# Mutating an antibody Fv against an Erythrobacter DUF3806 protein

The target is a DUF3806 domain-containing protein from Erythrobacter.

Target sequence (residues cited without a prefix): MTFNISPLPEGQIRALRASFASLSSGSDETDFITVEEIQSTYDALLASKEMDEESLVALGVAFGEMICAQGDFEWVKLEDEYGSGPALALVGWDVVCSPIDMIEKRLEDGDAVDLVELCSDTIATIDRVVQAGEAGPRKP

Starting Fv (heavy chain H: and light chain L:, each numbered sequentially): VH: EVQLVQSGAEVKKPGASVKVSCKASGYTSTGYDMYWVRQAPGQGLEWIGEILPDIRAPNFNEKFKSRATLTVDTSTSTAYLELSSLRSEDTAVYYCARGYTMAYWGQGTLVTVSS VL: DIQMTQSPSSLSASVGDRVTITCKASQNVYNRLAWFQQKPGKAPKGLIYSASNLQSGVPSRFSGSGSGTDFTLTISSLQPEDFATYYCQQSYSSPLTFGQGTKVEIK

A model of the two together, with the target as the first chain:
Amino acid sequence: MTFNISPLPEGQIRALRASFASLSSGSDETDFITVEEIQSTYDALLASKEMDEESLVALGVAFGEMICAQGDFEWVKLEDEYGSGPALALVGWDVVCSPIDMIEKRLEDGDAVDLVELCSDTIATIDRVVQAGEAGPRKP
Amino acid sequence: EVQLVQSGAEVKKPGASVKVSCKASGYTSTGYDMYWVRQAPGQGLEWIGEILPDIRAPNFNEKFKSRATLTVDTSTSTAYLELSSLRSEDTAVYYCARGYTMAYWGQGTLVTVSS
Amino acid sequence: DIQMTQSPSSLSASVGDRVTITCKASQNVYNRLAWFQQKPGKAPKGLIYSASNLQSGVPSRFSGSGSGTDFTLTISSLQPEDFATYYCQQSYSSPLTFGQGTKVEIK
Repeated sequence: MTFNISPLPEGQIRALRASFASLSSGSDETDFITVEEIQSTYDALLASKEMDEESLVALGVAFGEMICAQGDFEWVKLEDEYGSGPALALVGWDVVCSPIDMIEKRLEDGDAVDLVELCSDTIATIDRVVQAGEAGPRKP
Repeated sequence: EVQLVQSGAEVKKPGASVKVSCKASGYTSTGYDMYWVRQAPGQGLEWIGEILPDIRAPNFNEKFKSRATLTVDTSTSTAYLELSSLRSEDTAVYYCARGYTMAYWGQGTLVTVSS
Repeated sequence: DIQMTQSPSSLSASVGDRVTITCKASQNVYNRLAWFQQKPGKAPKGLIYSASNLQSGVPSRFSGSGSGTDFTLTISSLQPEDFATYYCQQSYSSPLTFGQGTKVEIK
């Protein structure tokens, strides 16, 4: 797999954060959204069989923030054969994941998914790949 | 209906290469994590490696790393395992499995290596 | 490499029996443990992931427990269709490794 990462434009970071904020409609005006609310949103989108792009992006960002809570990740622009868009990179390493794409493809396939388990598996898999030497330090 | 369909059986001579395909059908998306496992006759399961589009990385069992190549053609939703420098002990059924829980498996591809 | 050792290697049981298969890892694998079922001439099928999570469509008579190094697959009431070989697998460390298998035969 070949890919390129670069800094996200400043406006895209704000847009990603705004998309995350829209998932808090079931909570008060605070910044915290529970893992249970994220899972419930996934399950509702799955059951409705309607793929609203704004809800999909918001859920993907929320899932991405779950990943960020588990390790030293940063939002970047990712370019590869799958396209171009926001993704997470492990700081200092040449390894990425695309939380928006991960959510989208599973919803498109109609997959029931435990997002806590998917997040945990993603972290464990990244750790396994780094430990095995399959991903190197990022070039400056 | 989600299925993984693998290419047909192969007979190879020692020193040759084999390329096994694993096509996802019934899926609307592409780029799931894909795992490759083999089973020699009458033996248990052995992990060969994985291709991990979710994290944009392959990973290999060190035993196979110098001889194995894992690729994905996203336009056809088809994953490939290529194993070179074949030996008689590479005779096995080769399986692909999809997803982080490895819930779905292909039907298997028998590769026979004999002189 | 993390070795996965299953016990017993084979067993015979009657329909309705409670069957227990153990899997021991040579190192801590936390909850990164899966169970698979393989019937003769067929591909493996996932049963349990992350030590205790039941795969979709798998009967509730199957359950997994344990963490760290000691894991158990339980079939609470053995059915005729449960004749198979069962494998555990760790995904904590590369290479991913399987147990040697446990063959379950119906008396």

All structures and binding effects described here are predicted by computation rather than measured at the bench.

## Step 1: Positions H:55 and H:58

Mutating I to S at position H:55 and P to L at position H:58 is predicted to be beneficial. Both lie in CDR-H2. H:I55 packs against T125, I126 and V129, whereas the smaller serine only brushes that region. Position H:58 grazes E134 with either side chain, but neighbouring H:A57 now rests on V129. Removing the proline may let the loop settle differently, although neither mutation is tested alone. This variant becomes the working design.

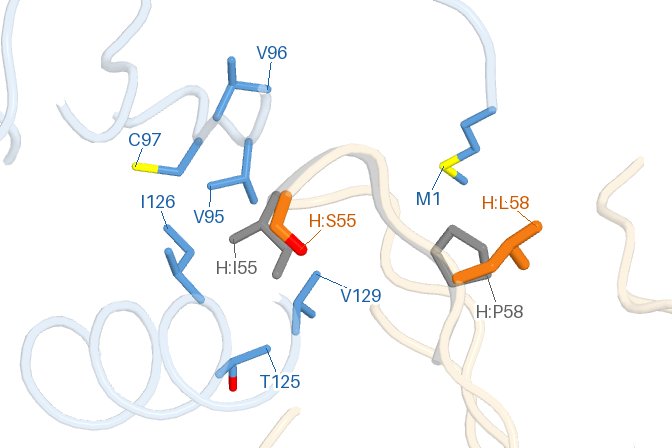
I to S at position H:55 and P to L at position H:58, with old side chains in gray, new ones in orange, and target residues including T125, I126 and V129 in blue. These views use one predicted model apiece and draw its polar contacts as dashes; the discussion ignores those that don't recur across predictions.

## Step 2: Positions H:54, H:59 and L:94

Combining D to Q at position H:54, N to Y at position H:59 and S to V at position L:94 is predicted to weaken binding greatly. In the working design, H:D54 lies against M102 and forms salt bridges with K105 and R106, while H:N59 touches E134 and L:S94 touches R128. The variant cannot be placed reliably, so its contacts are unknown. Losing the aspartate's charge is a plausible cause, and the mutations are dropped.

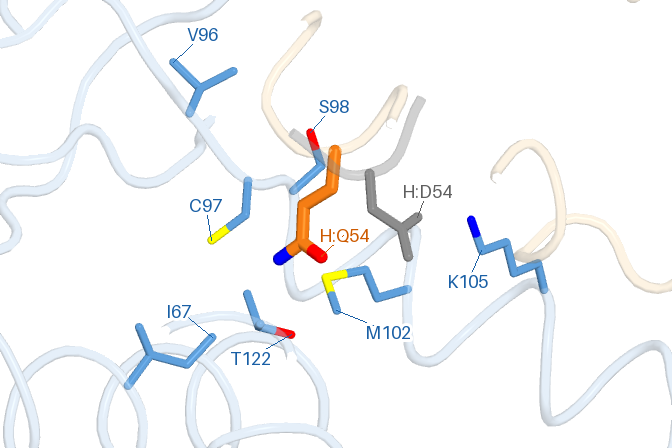
D to Q at position H:54, overlaid on the earlier pose near S98, M102 and K105.

## Step 3: Positions H:29, H:56 and H:59

With S to E at position H:29, R to S at position H:56 and N to T at position H:59, the Fv is a much poorer predicted binder. H:R56 normally packs against F3 and V96, pairs with D80 and hydrogen-bonds to S98; H:S29, in CDR-H1, contacts K105 and D109. The pose shifts, and none of the new residues holds a stable contact. Serine lacks arginine's reach and charge, which probably contributes. The working design stays.

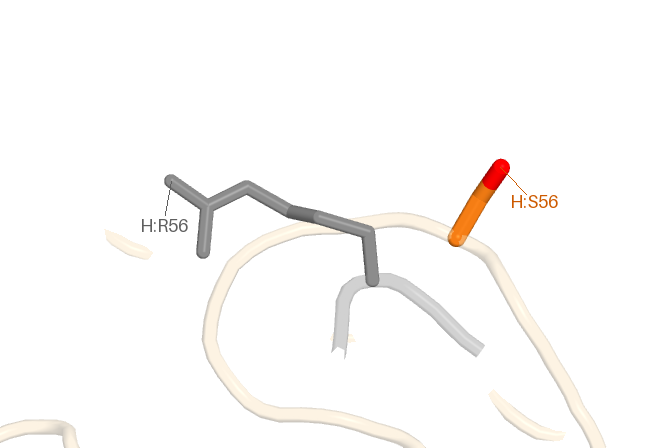
R to S at position H:56, with the old binder overlaid on the new pose and no target residue near enough to draw.

## Step 4: Positions H:29, H:100 and L:92

Mutating S to I at position H:29, Y to W at position H:100 and Y to V at position L:92 is expected to hurt. In CDR-H3, tryptophan keeps the tyrosine's packing against L118 and D121 and adds E117. Position L:92 remains marginal. The visible loss is at H:29, which lets go of K105 and D109, though it need not be the cause. Nothing is carried forward.

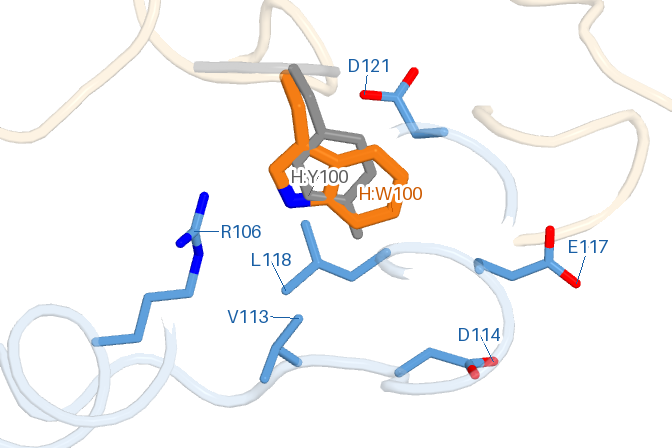
Y to W at position H:100, beside E117, L118 and D121.

## Step 5: Positions H:51, H:57 and H:58

The variant with I to L at position H:51, A to W at position H:57 and L to N at position H:58 is predicted to bind more weakly. Position H:51 still meets M1, and tryptophan reaches past V129 to E134 and A135. However, H:N58 has no lasting contact, H:L52 loses T125 and H:N59 loses E134. The bulky ring may gain its contacts at its neighbours' expense. The variant is set aside.

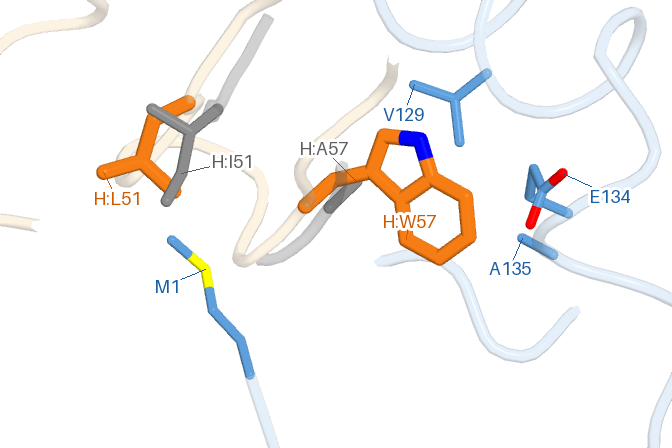
A to W at position H:57 and I to L at position H:51, with M1, V129, E134 and A135.

## Step 6: Positions H:53, H:54 and L:93

Together, P to V at position H:53, D to A at position H:54 and S to D at position L:93 are predicted to be strongly deleterious. Beforehand, H:P53 rests on M1 and L:S93 hydrogen-bonds to Q131; afterwards, no trustworthy pose emerges. Alanine cannot form salt bridges with K105 and R106, again suggesting that the charge at H:54 matters. The working design is unchanged.

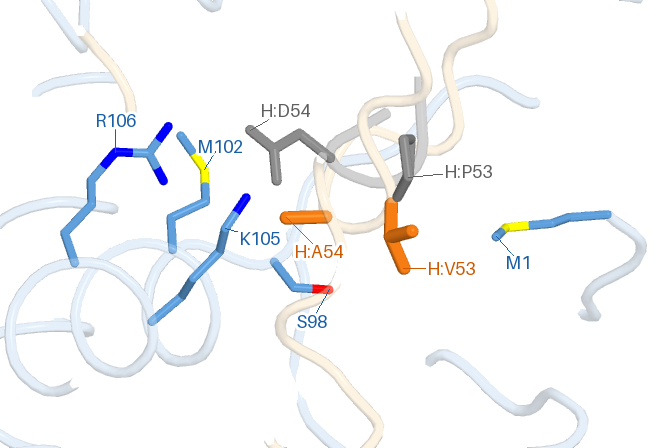
D to A at position H:54 and P to V at position H:53, with M1, M102, K105 and R106.

## Step 7: Positions H:29, H:59 and L:50

Mutating S to N at position H:29, N to K at position H:59 and S to N at position L:50 is expected to hurt badly. The original residues hold separate sites: H:S29 at K105 and D109, H:N59 at E134, and L:S50, in CDR-L2, through a hydrogen bond to E117. Lysine might seem suited to E134, but the modelled placement is too uncertain for contacts to explain the result. None of the mutations is kept.

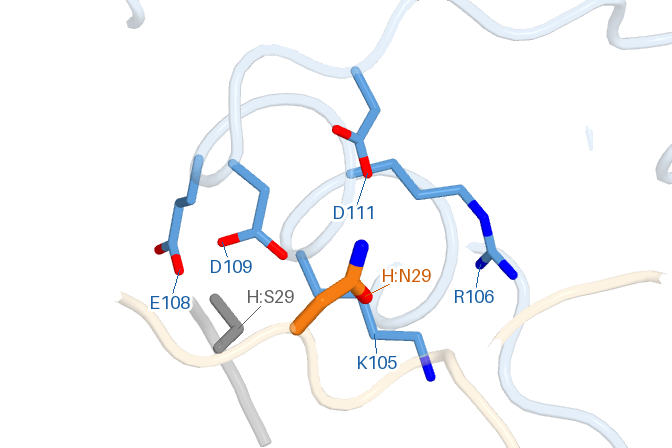
S to N at position H:29, overlaid on the earlier pose near K105, E108 and D109.

## Step 8: Positions H:56 and L:50

Pairing R to Y at position H:56 with S to D at position L:50 is predicted to weaken binding. Tyrosine still packs against F3 and V96 and adds L78, but it trades the D80 salt bridge for a hydrogen bond and loses the bond to S98. At L:50, a hydrogen bond gives way to a negative charge beside E117. Both mutations seem to suit these acidic sites less well, and both are dropped.

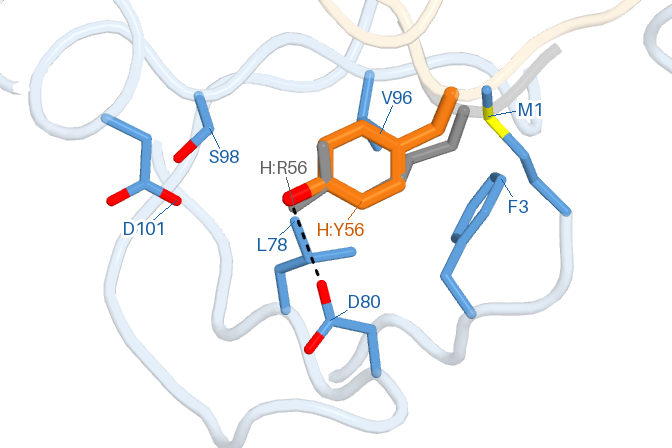
R to Y at position H:56, among F3, L78, D80, V96 and S98.

## Step 9: Positions H:28, H:51 and H:54

Mutating T to H at position H:28, I to Y at position H:51 and D to V at position H:54 gives a far poorer predicted binder. Histidine reaches K105 and tyrosine retains M1. Valine, however, lies against T125 and I126, abandoning the aspartate's partners M102, K105 and R106. Hydrogen bonds from H:S29 to D109 and from H:Y32 to the K105 backbone also disappear. New packing apparently cannot replace this polar network, so the working design stands.

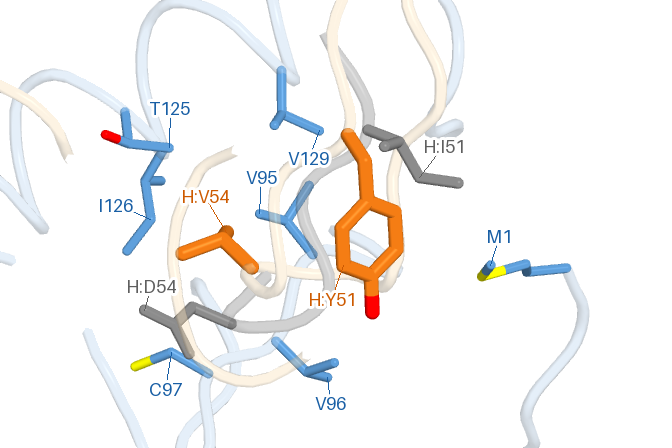
D to V at position H:54 and I to Y at position H:51, with M1, T125 and I126.

## Step 10: Positions H:29 and H:57

With S to L at position H:29 and A to Q at position H:57, the Fv is predicted to bind much more weakly. Glutamine keeps V129, adds A135 and hydrogen-bonds to the D94 backbone. Meanwhile H:L29 disengages, and H:Y32 loses its packing and hydrogen bond with K105. The losses cluster in CDR-H1, suggesting that the cost arises there in this variant. The pair is not adopted.

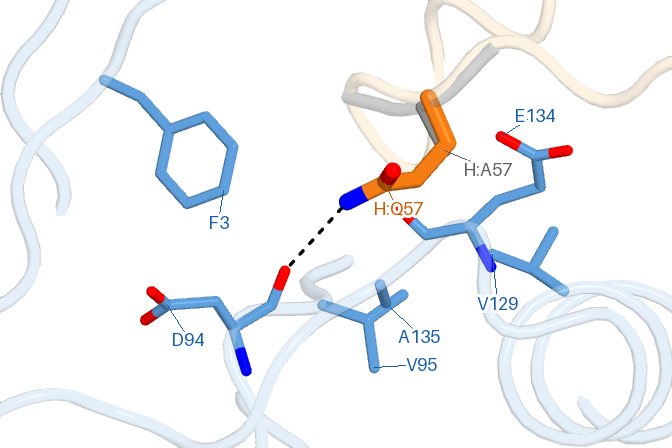
A to Q at position H:57, near D94, V129 and A135.

## Step 11: Positions H:29, H:53 and H:57

The combination of S to L at position H:29, P to S at position H:53 and A to L at position H:57 is predicted to be highly deleterious. H:L57 adds hydrophobic contact with V95 alongside V129, but H:L29 leaves K105 and D109, and H:S53 leaves M1. The extra packing seems too little to compensate, and the working design is retained.

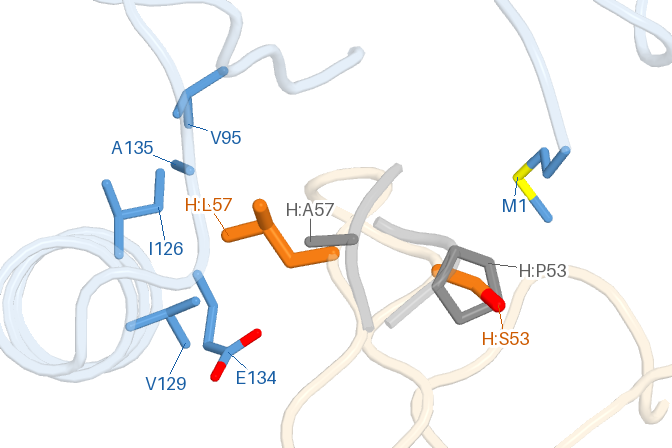
A to L at position H:57 and P to S at position H:53, with M1, V95 and V129.

## Step 12: Positions H:50 and L:91

Mutating E to D at position H:50 and S to W at position L:91 is expected to hurt. The shorter acid still pairs with R128. In CDR-L3, tryptophan packs against D121 and A124, while the backbone hydrogen bond to R128 goes. L:R32 also loses its salt bridge with D121, and L:S50 its bond to E117. The large ring may disturb the light chain's polar contacts. Neither mutation is kept.

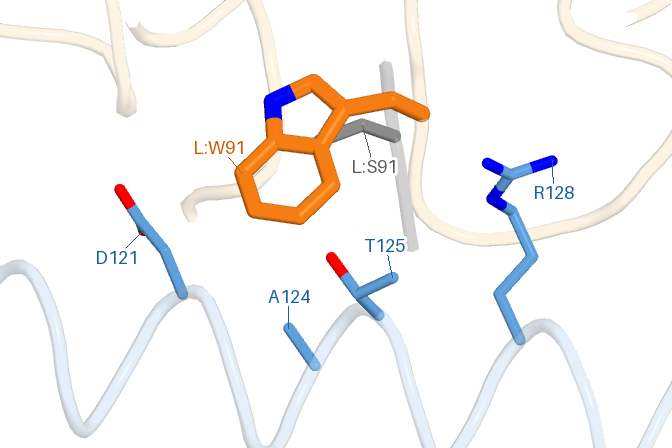
S to W at position L:91, beside D121, A124, T125 and R128.

## Step 13: Positions H:29 and H:52

Together, S to I at position H:29 and L to R at position H:52 are predicted to weaken binding sharply. Arginine keeps the leucine's contact with T125, pairs with D121 and hydrogen-bonds to T122, but it also approaches positively charged R106. H:I29 disengages, H:Y32 loses K105, and the H:G31 backbone switches from K105 to R106. Repulsion and a rearranged CDR-H1 may outweigh the new salt bridge. The variant is discarded.

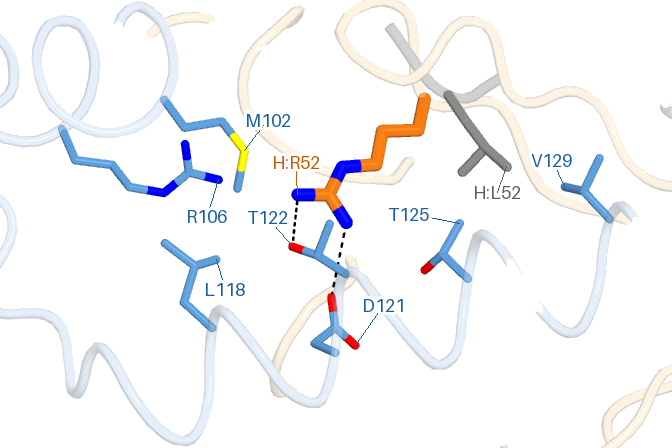
L to R at position H:52, among R106, D121, T122 and T125.

## Step 14: Positions H:31, H:55 and H:57

With G to D at position H:31, S to I at position H:55 and A to Q at position H:57, the Fv is predicted to bind more tightly. H:D31 preserves the backbone hydrogen bond to K105, and H:Q57 stays on V129. The restored isoleucine packs against C97, T125 and I126, which serine only skims. Elsewhere, H:R56 gains L78 and L:S94 replaces L:S91 in hydrogen bonding to R128, while H:I51 and H:L52 lose their packing.

Fuller hydrophobic contact at H:55 may help, but step 1 improves with the opposite mutation, so the credit belongs to the combination. It becomes the working design.

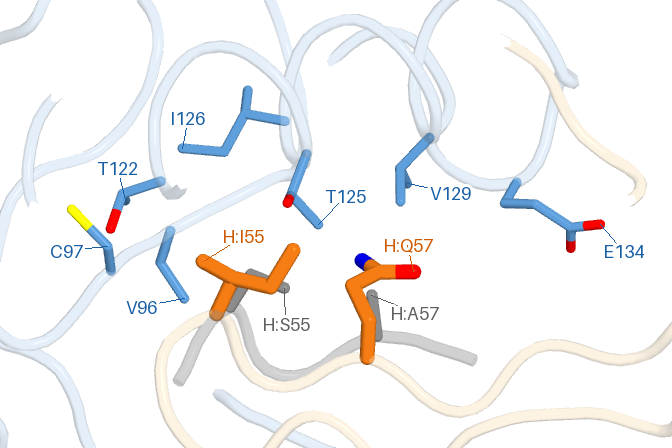
S to I at position H:55 and A to Q at position H:57, with C97, T125, I126 and V129.

## Step 15: Positions H:29, H:58 and L:93

Mutating S to L at position H:29, L to R at position H:58 and S to A at position L:93 is predicted to be roughly neutral. Positions H:58 and L:93 only graze M1 and R128, respectively, before and after. H:L29 loses the backbone bond to D109, and H:Y32 loses its bonds to K105 and D109. Similar losses accompany a large penalty in step 10; here, new packing of H:D31 against K105 may compensate, though the contacts do not settle this. The working design stays as it is.

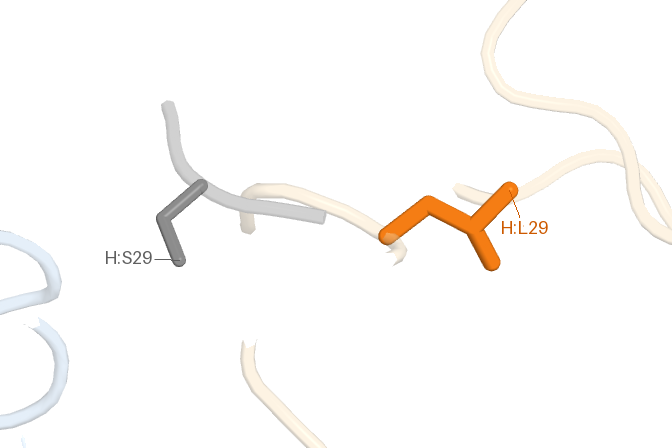
S to L at position H:29, with the old binder overlaid on the new pose and no target residue within drawing range.

## Step 16: Positions H:53 and L:94

Combining P to F at position H:53 with S to R at position L:94 yields a much poorer predicted binder. Where proline only brushes M1, phenylalanine presses against M1, Y82 and K105, and L:R94 leaves R128 for E134. H:S29 loses its hydrogen bond to D109, and H:D31 and H:Y32 lose theirs to K105. The ring may crowd CDR-H1, and leaving R128 may add to the cost. Both mutations are dropped.

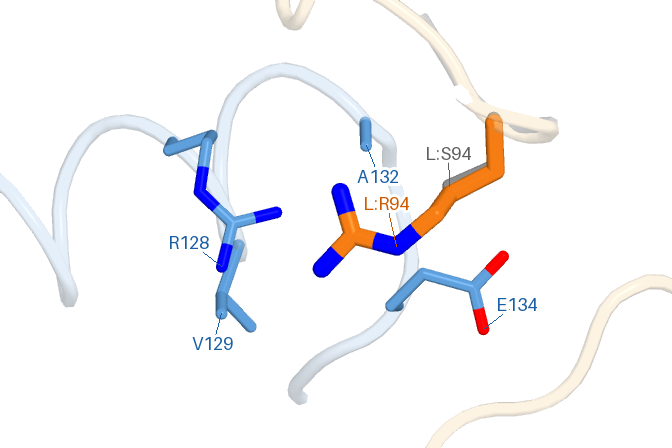
S to R at position L:94, with the old binder overlaid on the new pose near R128 and E134.

## The resulting design

The best design overall comes from step 14. It is a far better predicted binder than the start, with a confidently modelled interface. Its net mutations are G to D at position H:31, A to Q at position H:57 and P to L at position H:58.

Final Fv: VH: EVQLVQSGAEVKKPGASVKVSCKASGYTSTDYDMYWVRQAPGQGLEWIGEILPDIRQLNFNEKFKSRATLTVDTSTSTAYLELSSLRSEDTAVYYCARGYTMAYWGQGTLVTVSS VL: DIQMTQSPSSLSASVGDRVTITCKASQNVYNRLAWFQQKPGKAPKGLIYSASNLQSGVPSRFSGSGSGTDFTLTISSLQPEDFATYYCQQSYSSPLTFGQGTKVEIK

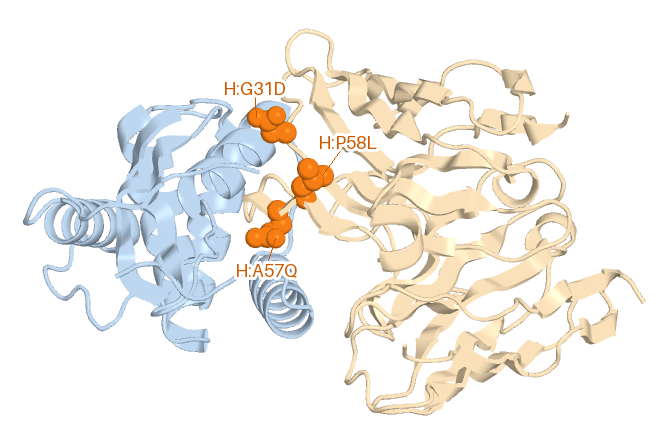
The whole final complex, with the target in pale blue, the binder in pale orange and side chains that differ from the start as orange spheres.

## What this target wants from a binder

Every step combines mutations, so preferences at single positions are inferences. The predictions favor matched charges in CDR-H2: an acid at H:54 for K105 and R106, an acid at H:50 for R128, and arginine at H:56, which pairs with D80 and D101 while packing against F3, L78 and V96. Every variant that replaces H:D54 or H:R56 is a poorer predicted binder. Nearby, the favored combination puts hydrophobic H:I55 against C97, T125 and I126, H:Q57 on V129 and leucine at H:58.

Around this core, the predictions favor hydrogen bonds from CDR-H1 to K105, D109 and D111, notably through H:Y32. A small serine is the safer choice at H:29, although leucine is tolerated in one setting. Aromatic H:Y100 covers L118 and D121, basic L:R32 pairs with D121, and small polar L:S50 and L:S94 bond to E117 and R128.

The predictions argue against placing like charges together, as with aspartate at L:50 or arginine at H:52, and against large rings at H:53, H:57 and L:91, whose added packing comes with losses elsewhere in the interface.